The chemical problem here is how to cover a small hydrophobic patch surrounded by charge. The target is large ribosomal subunit protein eL18 from Methanothermobacter thermautotrophicus, and this site sets the valines and leucine of its strands among aspartates, glutamates and a few basic side chains. All the structures and binding outcomes below are computational predictions, and none has been measured.

Target sequence: MVRKITKTNPNLIKLIRNLRKKSSQEGAAIWKDVARRLERPTRNRAAVNISKINRHSDEDETVLVPGKVLGSGNLDHRVQVVALSFSQTARDKIERAGGECLTLGKIVEENPAIKNIKIIE

Starting antibody Fv: VH: QVQLVQSGAEVKKPGASVKVSCKASGYFMTYAKINWVRQAPGQGLEWMGWIHLQSGITDYAQKVQGRVTMTADTSTSTAYMDLRSLRSDDTAVYYCARFPFGPLGPEKAVWGQGTTVTVSS VL: DIVMTQTPLSLSVTPGQPASISCKSSQSLLLSNGKNLLYWYLQKPGQPPQLLIYEGSKRFSGVPDRFSGSGSGTDFTLKISRVEAEDVGIYYCMQDFTLPPTFGQGTKVEIK

Predicted starting complex, target first:
């Protein structure tokens, strides 16, 4: 069942639209899938702790969370993380492990050619 | 296109300090990790540490731990490397660089032009 | 720390002839997704290092096709099929697989 965007947050609406555009331009279904996941009500949107990223990622992988990354748990290896948003604790833990944090807004703005992305939710 | 523009050459006496600047231009890099690498005359490349521009989180090479401080000014997109208690063997060209590893891919990899620091009595 | 060992440390090459540089790491640089986090740089006289090859074998934008990288895991090779005068400088391999990033000792390439 396709749900229309009824949110009042214009930045999220624009992000979702631009992710669908990126999917079409690249022929890459992942961005359309991420856009669909972001259309979910906030209570159903991904909220992923560092501990889950640690368990489900290998050294130097790029992972995508279609929601917020939270700071609970430990990270024992370097990962690159793309997400809608990060808590300050989550950002600090990722960066101390040598990784980088990139928001989905920056993905749309910079339009990088990222390959081999693993979705974690 | 991103460029890293460094401050000019410095001549210092032993025991002094030097502060090298590295300004990112061409696009906003507040989420970037900036590496500092030096090269003594006739020698190879030696990594000194890195700083995440947005958070200010750093990691320093063991050899310079205690003598180096890396900082950032996000309002000017400028990273700084302050090396204290200079010795003659600190004479080197100091580079700032963004390495190819990261969610933005290798296209954003770049090196500054280098800053020659000469330490002599 | 991962130790990066380059051989040879110096090459003197007749113009138009091939050159080959070996880089060996003290542990594997191969990710589970098949990428090798191994990079080749050229530092021309008086210039900062410039990226030639990333992920072991991929040529960076603007780099001539006479440069090629090969190898996987711990053993990597940079080849120049036909050395030109502008290729003079010091070649470095670098790993960014684990912290801290480390460089090989460098290979100086000269024209005879």
């Amino acid at each position: 069942m396709v749900r229309k965007i009824t949110k009042t947050n214009p930045n999220l609406i624009k992000l979702i639209r631009n992710l669908r555009k990126k999917s079409s331009q690249e022929g890459a279904a992942i961005w359309k899938d991420v856009a669909r996941r972001l259309e979910r009500p906030t209570r159903n949107r991904a909220a992923v702790n560092i501990s889950k990223i640690n368990r489900h990622s290998d050294e130097d992988e790029t992972v995508l969370v279609p929601g917020k990354v939270l700071g609970s748990g430990n990270l024992d290896h370097r990962v690159q993380v793309v997400a809608l948003s990060f808590s300050q604790t989550a950002r600090d833990k990722i960066e101390r492990a040598g990784g980088e944090c990139l928001t989905l807004g920056k993905i749309v703005e910079e339009n990088p050619a990222i390959k081999n992305i693993k979705i974690i939710e | 296109q991103v460029q890293l523009v460094q401050s000019g050459a410095e001549v210092k006496k032993p025991g002094a300090s030097v502060k090298v600047s590295c300004k990112a231009s061409g696009y906003f890099m507040t989420y970037a990790k900036i590496n500092w690498v030096r090269q003594a005359p006739g020698q190879g490349l030696e990594w000194m540490g890195w700083i995440h521009l947005q958070s200010g989180i750093t990691d320093y090479a063991q050899k310079v731990q205690g003598r180096v401080t890396m900082t950032a000014d996000t309002s000017t997109s400028t990273a700084y490397m302050d090396l204290r208690s200079l010795r003659s063997d600190d004479t080197a060209v100091y580079y700032c660089a963004r390495f190819p590893f990261g969610p933005l891919g290798p296209e954003k990899a770049v090196w500054g032009q280098g800053t020659t620091v000469t330490v002599s009595s | 720390d991962i130790v990066m060992t380059q051989t040879p440390l110096s090459l003197s090459v007749t113009p138009g002839q091939p050159a080959s540089i070996s880089c060996k790491s003290s542990q594997s640089l191969l990710l589970s997704n098949g990428k090798n986090l191994l990079y080749w740089y050229l530092q021309k006289p008086g210039q900062p290092p410039q990226l030639l090859i990333y992920e072991g074998s991929k040529r960076f934008s603007g780099v001539p096709d006479r440069f090629s990288g090969s190898g996987s895991g711990t053993d990597f090779t940079l080849k120049i099929s036909r050395v030109e005068a502008e290729d003079v400088g010091i070649y470095y391999c670098m790993q960014d697989f684990t912290l801290p990033p480390t460089f090989g000792q460098g290979t100086k390439v000269e024209i005879k």

Numbering runs sequentially along each chain, with no antibody scheme. I label binder residues heavy or light, and unlabelled residues belong to the target. At the start, CDR-H3 lies across the strands at Gln80, Glu100 and Leu102, CDR-H2 meets the helix around Glu95, and the light chain faces Asp58, Asp60 and Arg78. Each round is built on, and compared with, the best design so far, which I call the working design.

In round 1, I'd call heavy p.Gly102Asn a big winner for predicted binding. Both residues only graze Gln80 and Glu100, but the neighbouring heavy Phe101 gains a backbone hydrogen bond to Gln80. Replacing a flexible glycine may steady CDR-H3, since the direct contacts explain little. The mutation enters the working design.

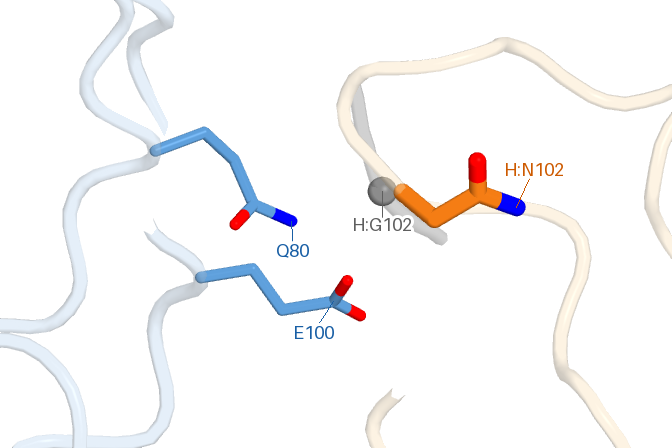
Heavy p.Gly102Asn near Gln80 and Glu100, with the old side chain gray, the new one orange and target residues blue. Only one of the repeated predictions is pictured each time, with dashes for its possible hydrogen bonds; the description keeps to bonds found in a majority of the models.

My guess from the model is that round 2, heavy p.Trp50Tyr, leaves binding about unchanged. The CDR-H2 tryptophan rests on Gly98, which the smaller tyrosine only brushes. New packing by heavy Phe28 may offset the loss of the heavy Phe101 hydrogen bond. Tryptophan stays.

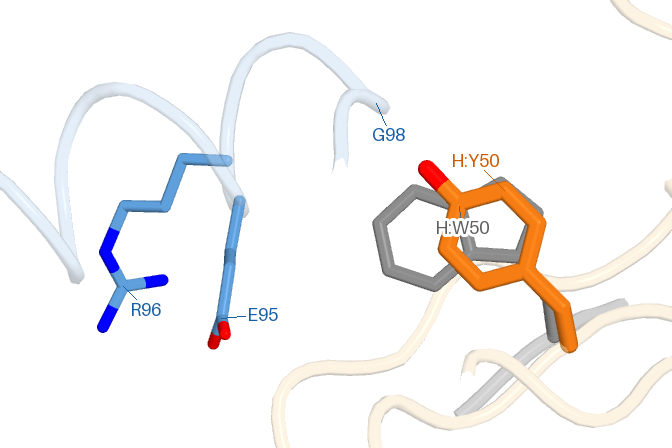
Heavy p.Trp50Tyr beside Glu95, Arg96 and Gly98.

Round 3, heavy p.Pro103Tyr with light p.Leu31Arg: predicted binding deteriorates versus the working design. Tyrosine keeps proline's contacts with Gln80, Glu100 and Leu102, adds hydrogen bonds and reaches Thr62. Arginine replaces leucine's packing against Asp60 with salt bridges to Glu59 and Asp60, though it sits near Arg78, and heavy Phe101 leaves Asp60. These contacts don't single out a culprit, and the pair is dropped.

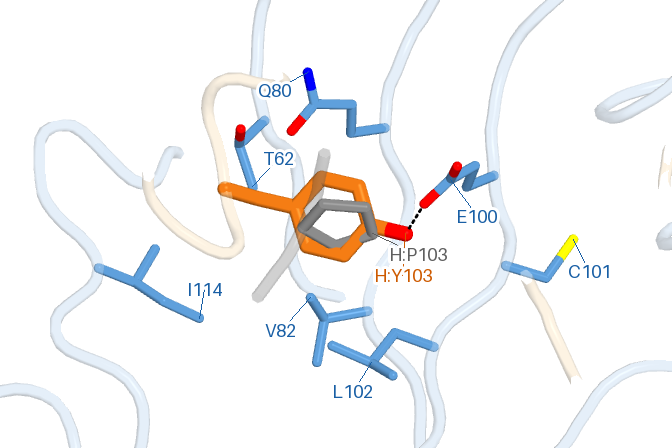
Heavy p.Pro103Tyr among Thr62, Gln80, Glu100 and Leu102.

A note on round 4, heavy p.Tyr27Arg: modelled binding probably goes down. This CDR-H1 position trades packing against Glu110 for a salt bridge to Glu109, while bringing positive charge close to Lys106. That repulsion may contribute, as may losing the heavy Phe101 hydrogen bond. Tyrosine stays.

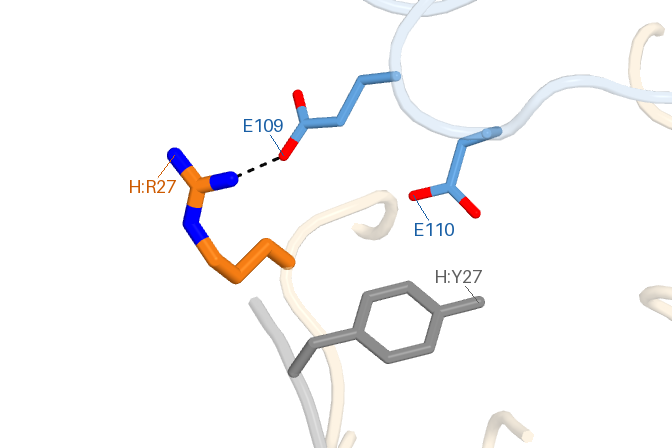
Heavy p.Tyr27Arg near Glu109 and Glu110.

I'd call round 5, heavy p.Pro103Asp with light p.Phe97Lys, a predicted loser. Aspartate abandons proline's strand contacts for Lys115 and Asn116, while the lysine, like the phenylalanine before it, makes little contact. A carboxylate may be unwelcome beside Glu100, but neither mutation is isolated, and neither is kept.

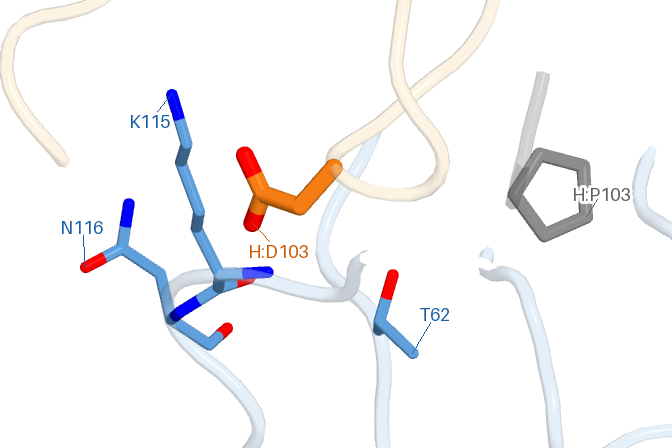
Heavy p.Pro103Asp with Thr62, Lys115 and Asn116, the old binder overlaid on the new pose.

For round 6, I expect heavy p.Tyr31Trp with light p.Asp96Met to weaken binding greatly. Beforehand, heavy Tyr31 lies against Arg91, and light Asp96 holds Arg78 through a salt bridge and a backbone hydrogen bond. The mutant cannot be placed reliably and is discarded. Methionine cannot form that salt bridge, although the bulkier tryptophan could also be responsible.

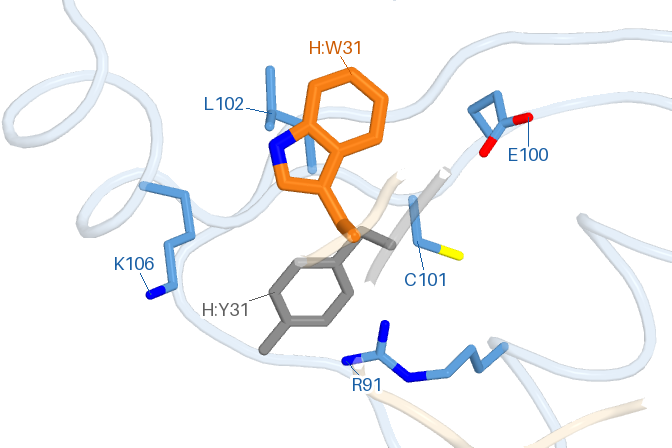
Heavy p.Tyr31Trp near Arg91, Glu100, Leu102 and Lys106.

Round 7, heavy p.Trp50Lys: computed binding deteriorates sharply. The ring against Gly98 is gone, and no dependable bound structure emerges. I suspect that this position tolerates positive charge poorly. The working design keeps tryptophan.

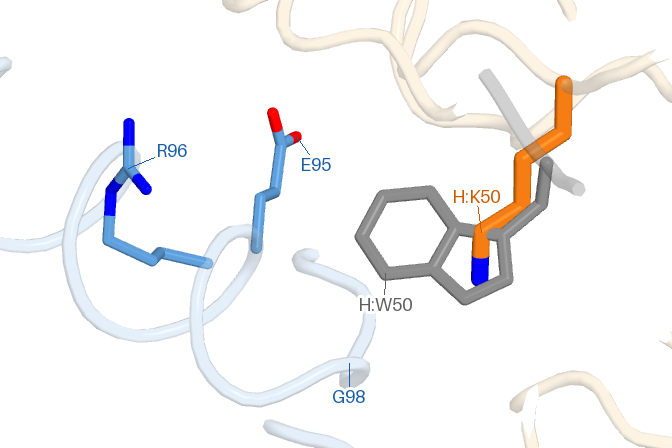
Heavy p.Trp50Lys beside Glu95, Arg96 and Gly98.

On round 8, heavy p.Pro103Trp, note that predicted binding goes far down. Proline fits against Gln80, Glu100 and Leu102, whereas the mutant has no trustworthy placement. The indole may simply be too large, and it is not kept.

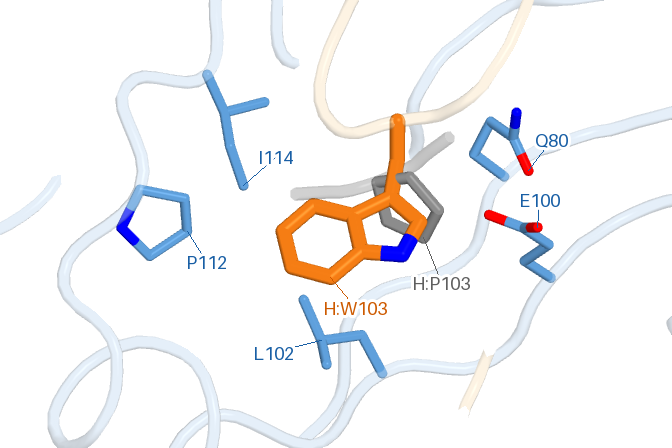
Heavy p.Pro103Trp among Gln80, Glu100, Leu102 and Pro112.

In round 9, I'd call heavy p.Pro103Ile a winner for modelled binding. Isoleucine retains proline's partners, reaches Val81 and Val82, and makes a backbone hydrogen bond to Glu100. Its branched hydrocarbon plausibly suits the valines, and it has the backbone NH that proline lacks. The gain comes despite lost hydrogen bonds from heavy Phe101 to Gln80 and from light Ser32 to Asp58. It joins the working design.

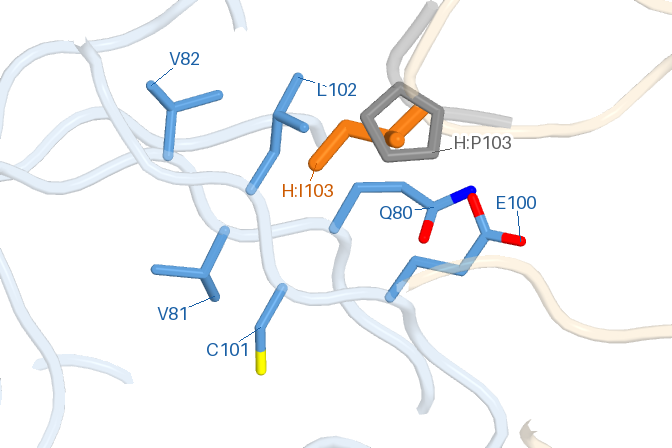
Heavy p.Pro103Ile among Gln80, Val81, Val82, Glu100 and Leu102.

My reading of the prediction is that round 10, heavy p.Phe101Trp with heavy p.Leu104Tyr, weakens binding severely. The phenylalanine lies against Asp60 and Arg78, and the leucine against Leu102 and Pro112. Enlarging both may crowd CDR-H3, but the resulting structure is too uncertain to tell. Both are dropped.

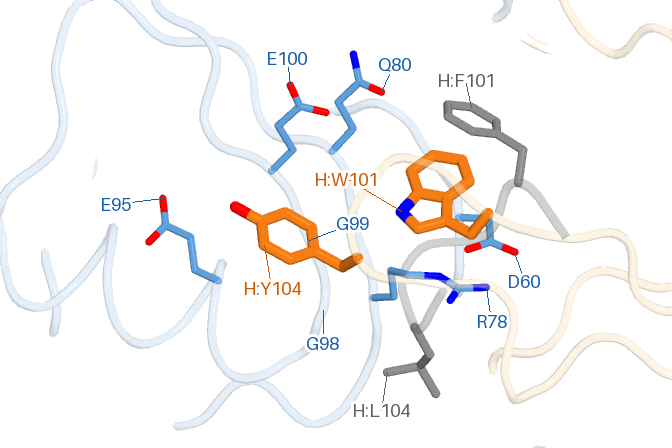
Heavy p.Phe101Trp and p.Leu104Tyr with Asp60, Arg78, Gln80 and Glu100, the old binder overlaid on the new pose.

Round 11, heavy p.His52Tyr: predicted binding holds steady. Histidine touches Glu95 and hydrogen bonds to its backbone. The longer tyrosine does the same and also bonds to the backbones of Gly98 and Gly99. Perhaps the new bonds only repay the cost of displacing water. The working design is unchanged.

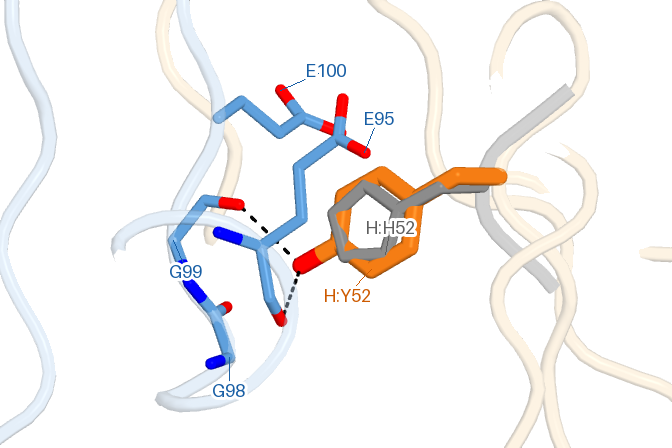
Heavy p.His52Tyr beside Glu95, Gly98, Gly99 and Glu100.

A note on round 12, heavy p.His52Tyr with heavy p.Phe101Asp: computed binding falls steeply. Aspartate gives up the ring's packing against Asp60 and Arg78 and sits near the like-charged Glu100. Tyrosine still touches Glu95, but heavy Lys33 loses its bond to Gly98. Since the tyrosine alone is neutral, aspartate is the likely cause. The pair is discarded.

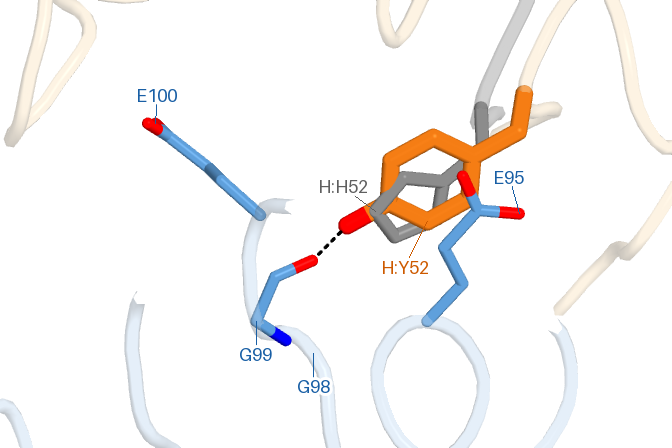
Heavy p.His52Tyr with Glu95, Gly98, Gly99 and Glu100.

I'd call round 13, heavy p.Trp50Thr, neutral for predicted binding. By now tryptophan only skims Glu95, Arg96 and Gly98, and threonine makes no lasting contact. With both tyrosine and threonine tolerated, lysine's earlier cost looks more like a matter of charge than size. Tryptophan remains.

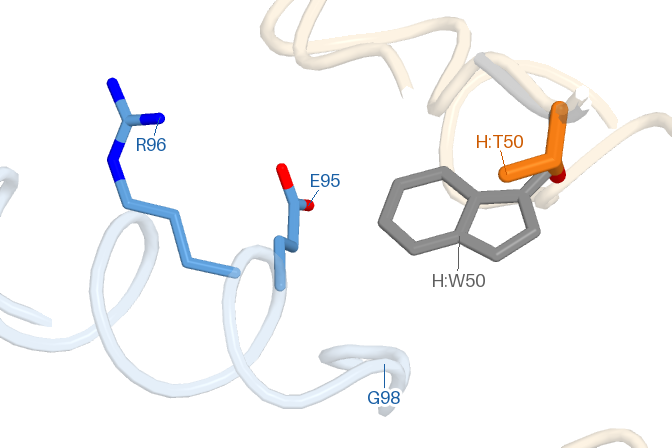
Heavy p.Trp50Thr beside Glu95, Arg96 and Gly98.

In round 14, I expect heavy p.Lys33Pro to weaken binding greatly. Despite nearby Arg78, lysine bonds to the Gly98 backbone, lies against Glu100 and makes a backbone hydrogen bond to it. Proline keeps none of this, and the salt bridge from heavy Arg98 to Glu100 also disappears. Its ring and missing NH may disturb the whole network, so lysine stays.

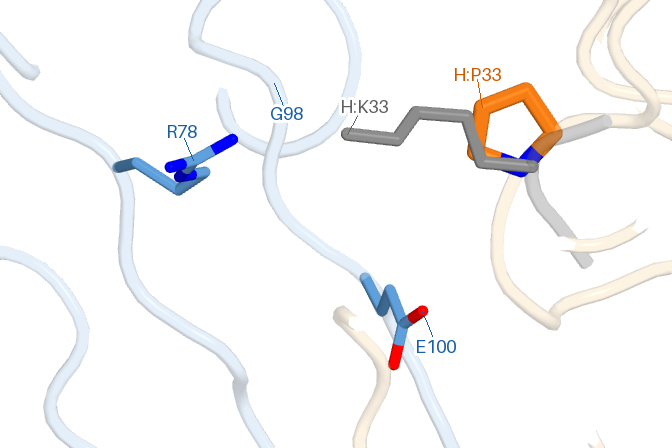
Heavy p.Lys33Pro near Arg78, Gly98 and Glu100.

Round 15, heavy p.Tyr31Asn: modelled binding deteriorates badly. Tyrosine now covers Leu102, and the mutant finds no convincing bound position. A short, polar amide is presumably a poor substitute for a ring against leucine. Tyrosine is retained.

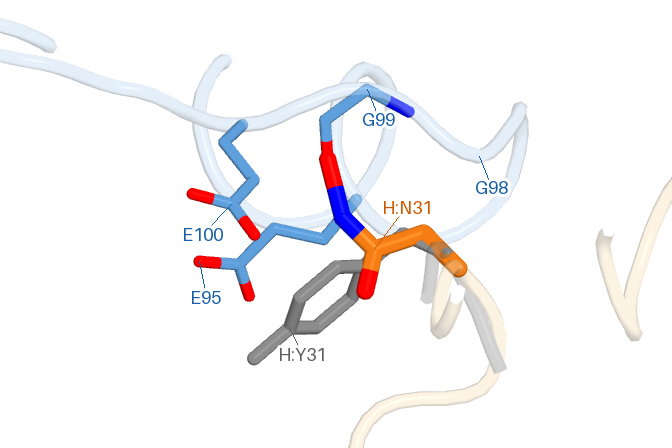
Heavy p.Tyr31Asn with Glu95, Gly98, Gly99 and Glu100, the old binder overlaid on the new pose.

On round 16, heavy p.Gln54Glu with light p.Ser32Arg, note that predicted binding stays put. Glancing contacts become salt bridges, glutamate to Arg91 and arginine to Asp58, while heavy Tyr27 leaves Glu110. Such peripheral charge pairs may gain little over contact with water. Neither is carried forward.

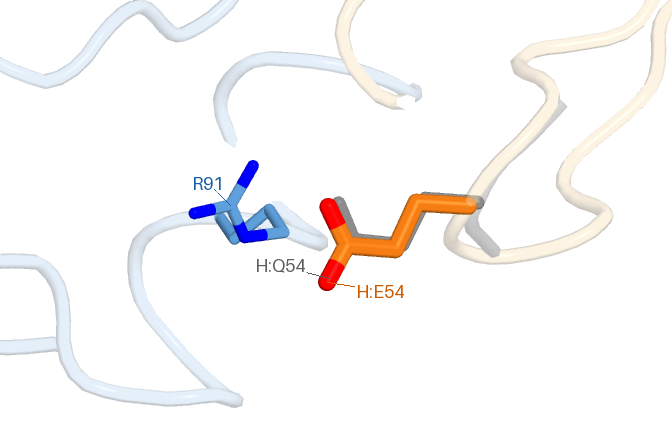
Heavy p.Gln54Glu beside Arg91.

I'd call round 17, heavy p.His52Tyr with light p.Leu31Arg, a predicted winner. Tyrosine again extends histidine's hydrogen bonding from the Glu95 backbone to Gly98 and Gly99. Where leucine merely touches Asp60, arginine lies along Glu59 and Asp60 and forms salt bridges with both, apparently outweighing its closeness to Arg78. Tyrosine alone is neutral on this same design, which points to arginine, though it may need its partner. Both enter the working design.

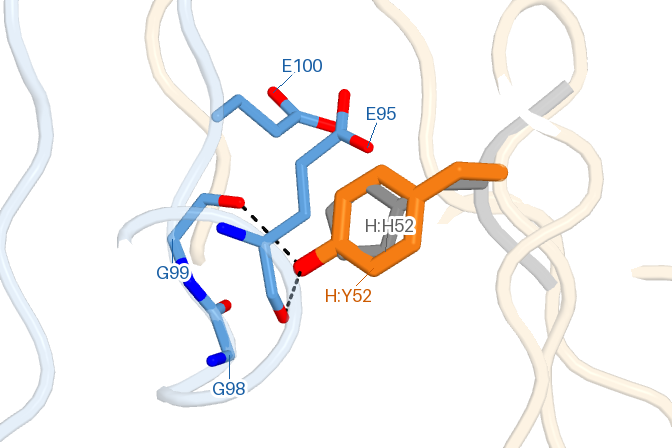
Heavy p.His52Tyr near Glu95, Gly98, Gly99 and Glu100.

My guess from the model is that round 18, light p.Asn33His, leaves binding much the same. Asparagine hardly reaches Glu59 and Asp60, whereas histidine bonds to the Glu59 backbone and leans on Asp60 and Glu61. Meanwhile, heavy Tyr31 shifts from Leu102 to Arg91 and Cys101. The contacts don't explain the lack of gain, and asparagine stays.

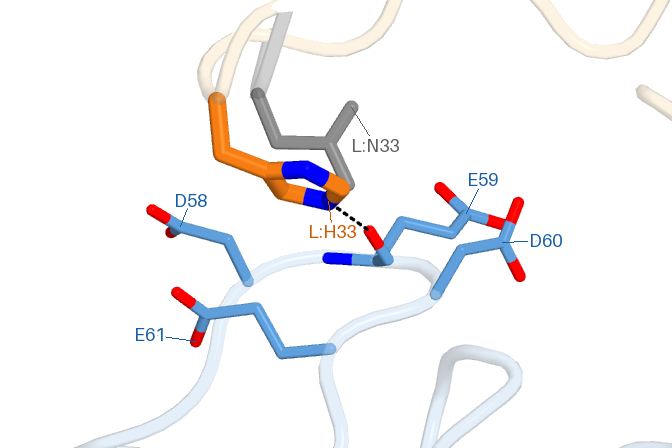
Light p.Asn33His beside Asp58, Glu59, Asp60 and Glu61.

The best design overall is the one from round 17, predicted to bind far better than the start. It carries heavy p.His52Tyr, heavy p.Gly102Asn, heavy p.Pro103Ile and light p.Leu31Arg.

Final sequence: VH: QVQLVQSGAEVKKPGASVKVSCKASGYFMTYAKINWVRQAPGQGLEWMGWIYLQSGITDYAQKVQGRVTMTADTSTSTAYMDLRSLRSDDTAVYYCARFPFNILGPEKAVWGQGTTVTVSS VL: DIVMTQTPLSLSVTPGQPASISCKSSQSLLRSNGKNLLYWYLQKPGQPPQLLIYEGSKRFSGVPDRFSGSGSGTDFTLKISRVEAEDVGIYYCMQDFTLPPTFGQGTKVEIK

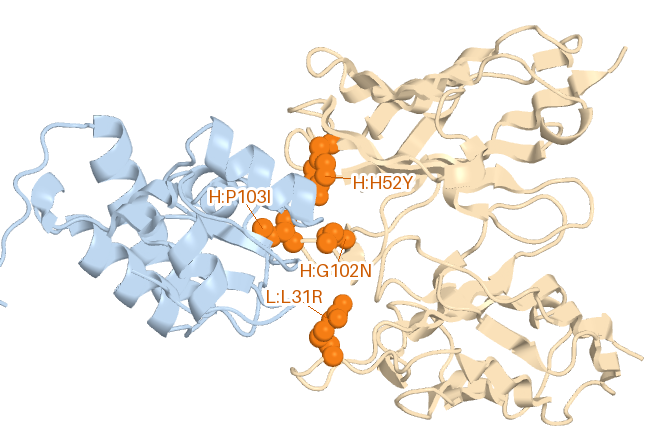
The whole final complex, with the target pale blue, the binder pale orange and side chains that differ from the start as orange spheres.

The predictions favor a CDR-H3 that fits the strands closely, with asparagine rather than glycine at heavy 102 and a medium-sized, branched hydrophobe at heavy 103 to reach Val81 and Val82. They favor keeping the rings of heavy Phe101 against Asp60 and Arg78 and of heavy Tyr31 near Leu102. Around that core, they retain heavy Lys33 and heavy Arg98 at Glu100, and light Asp96 at Arg78. They also favor arginine at light 31 for the acidic loop, paired with tyrosine at heavy 52 for the target's backbone.

They argue against tryptophan at heavy 103, lysine at heavy 50, proline at heavy 33 and asparagine at heavy 31. On the weaker evidence of paired mutations, they also discourage acidic or enlarged aromatic side chains in CDR-H3. Extra hydrogen bonds or salt bridges at the rim do not by themselves guarantee better predicted binding.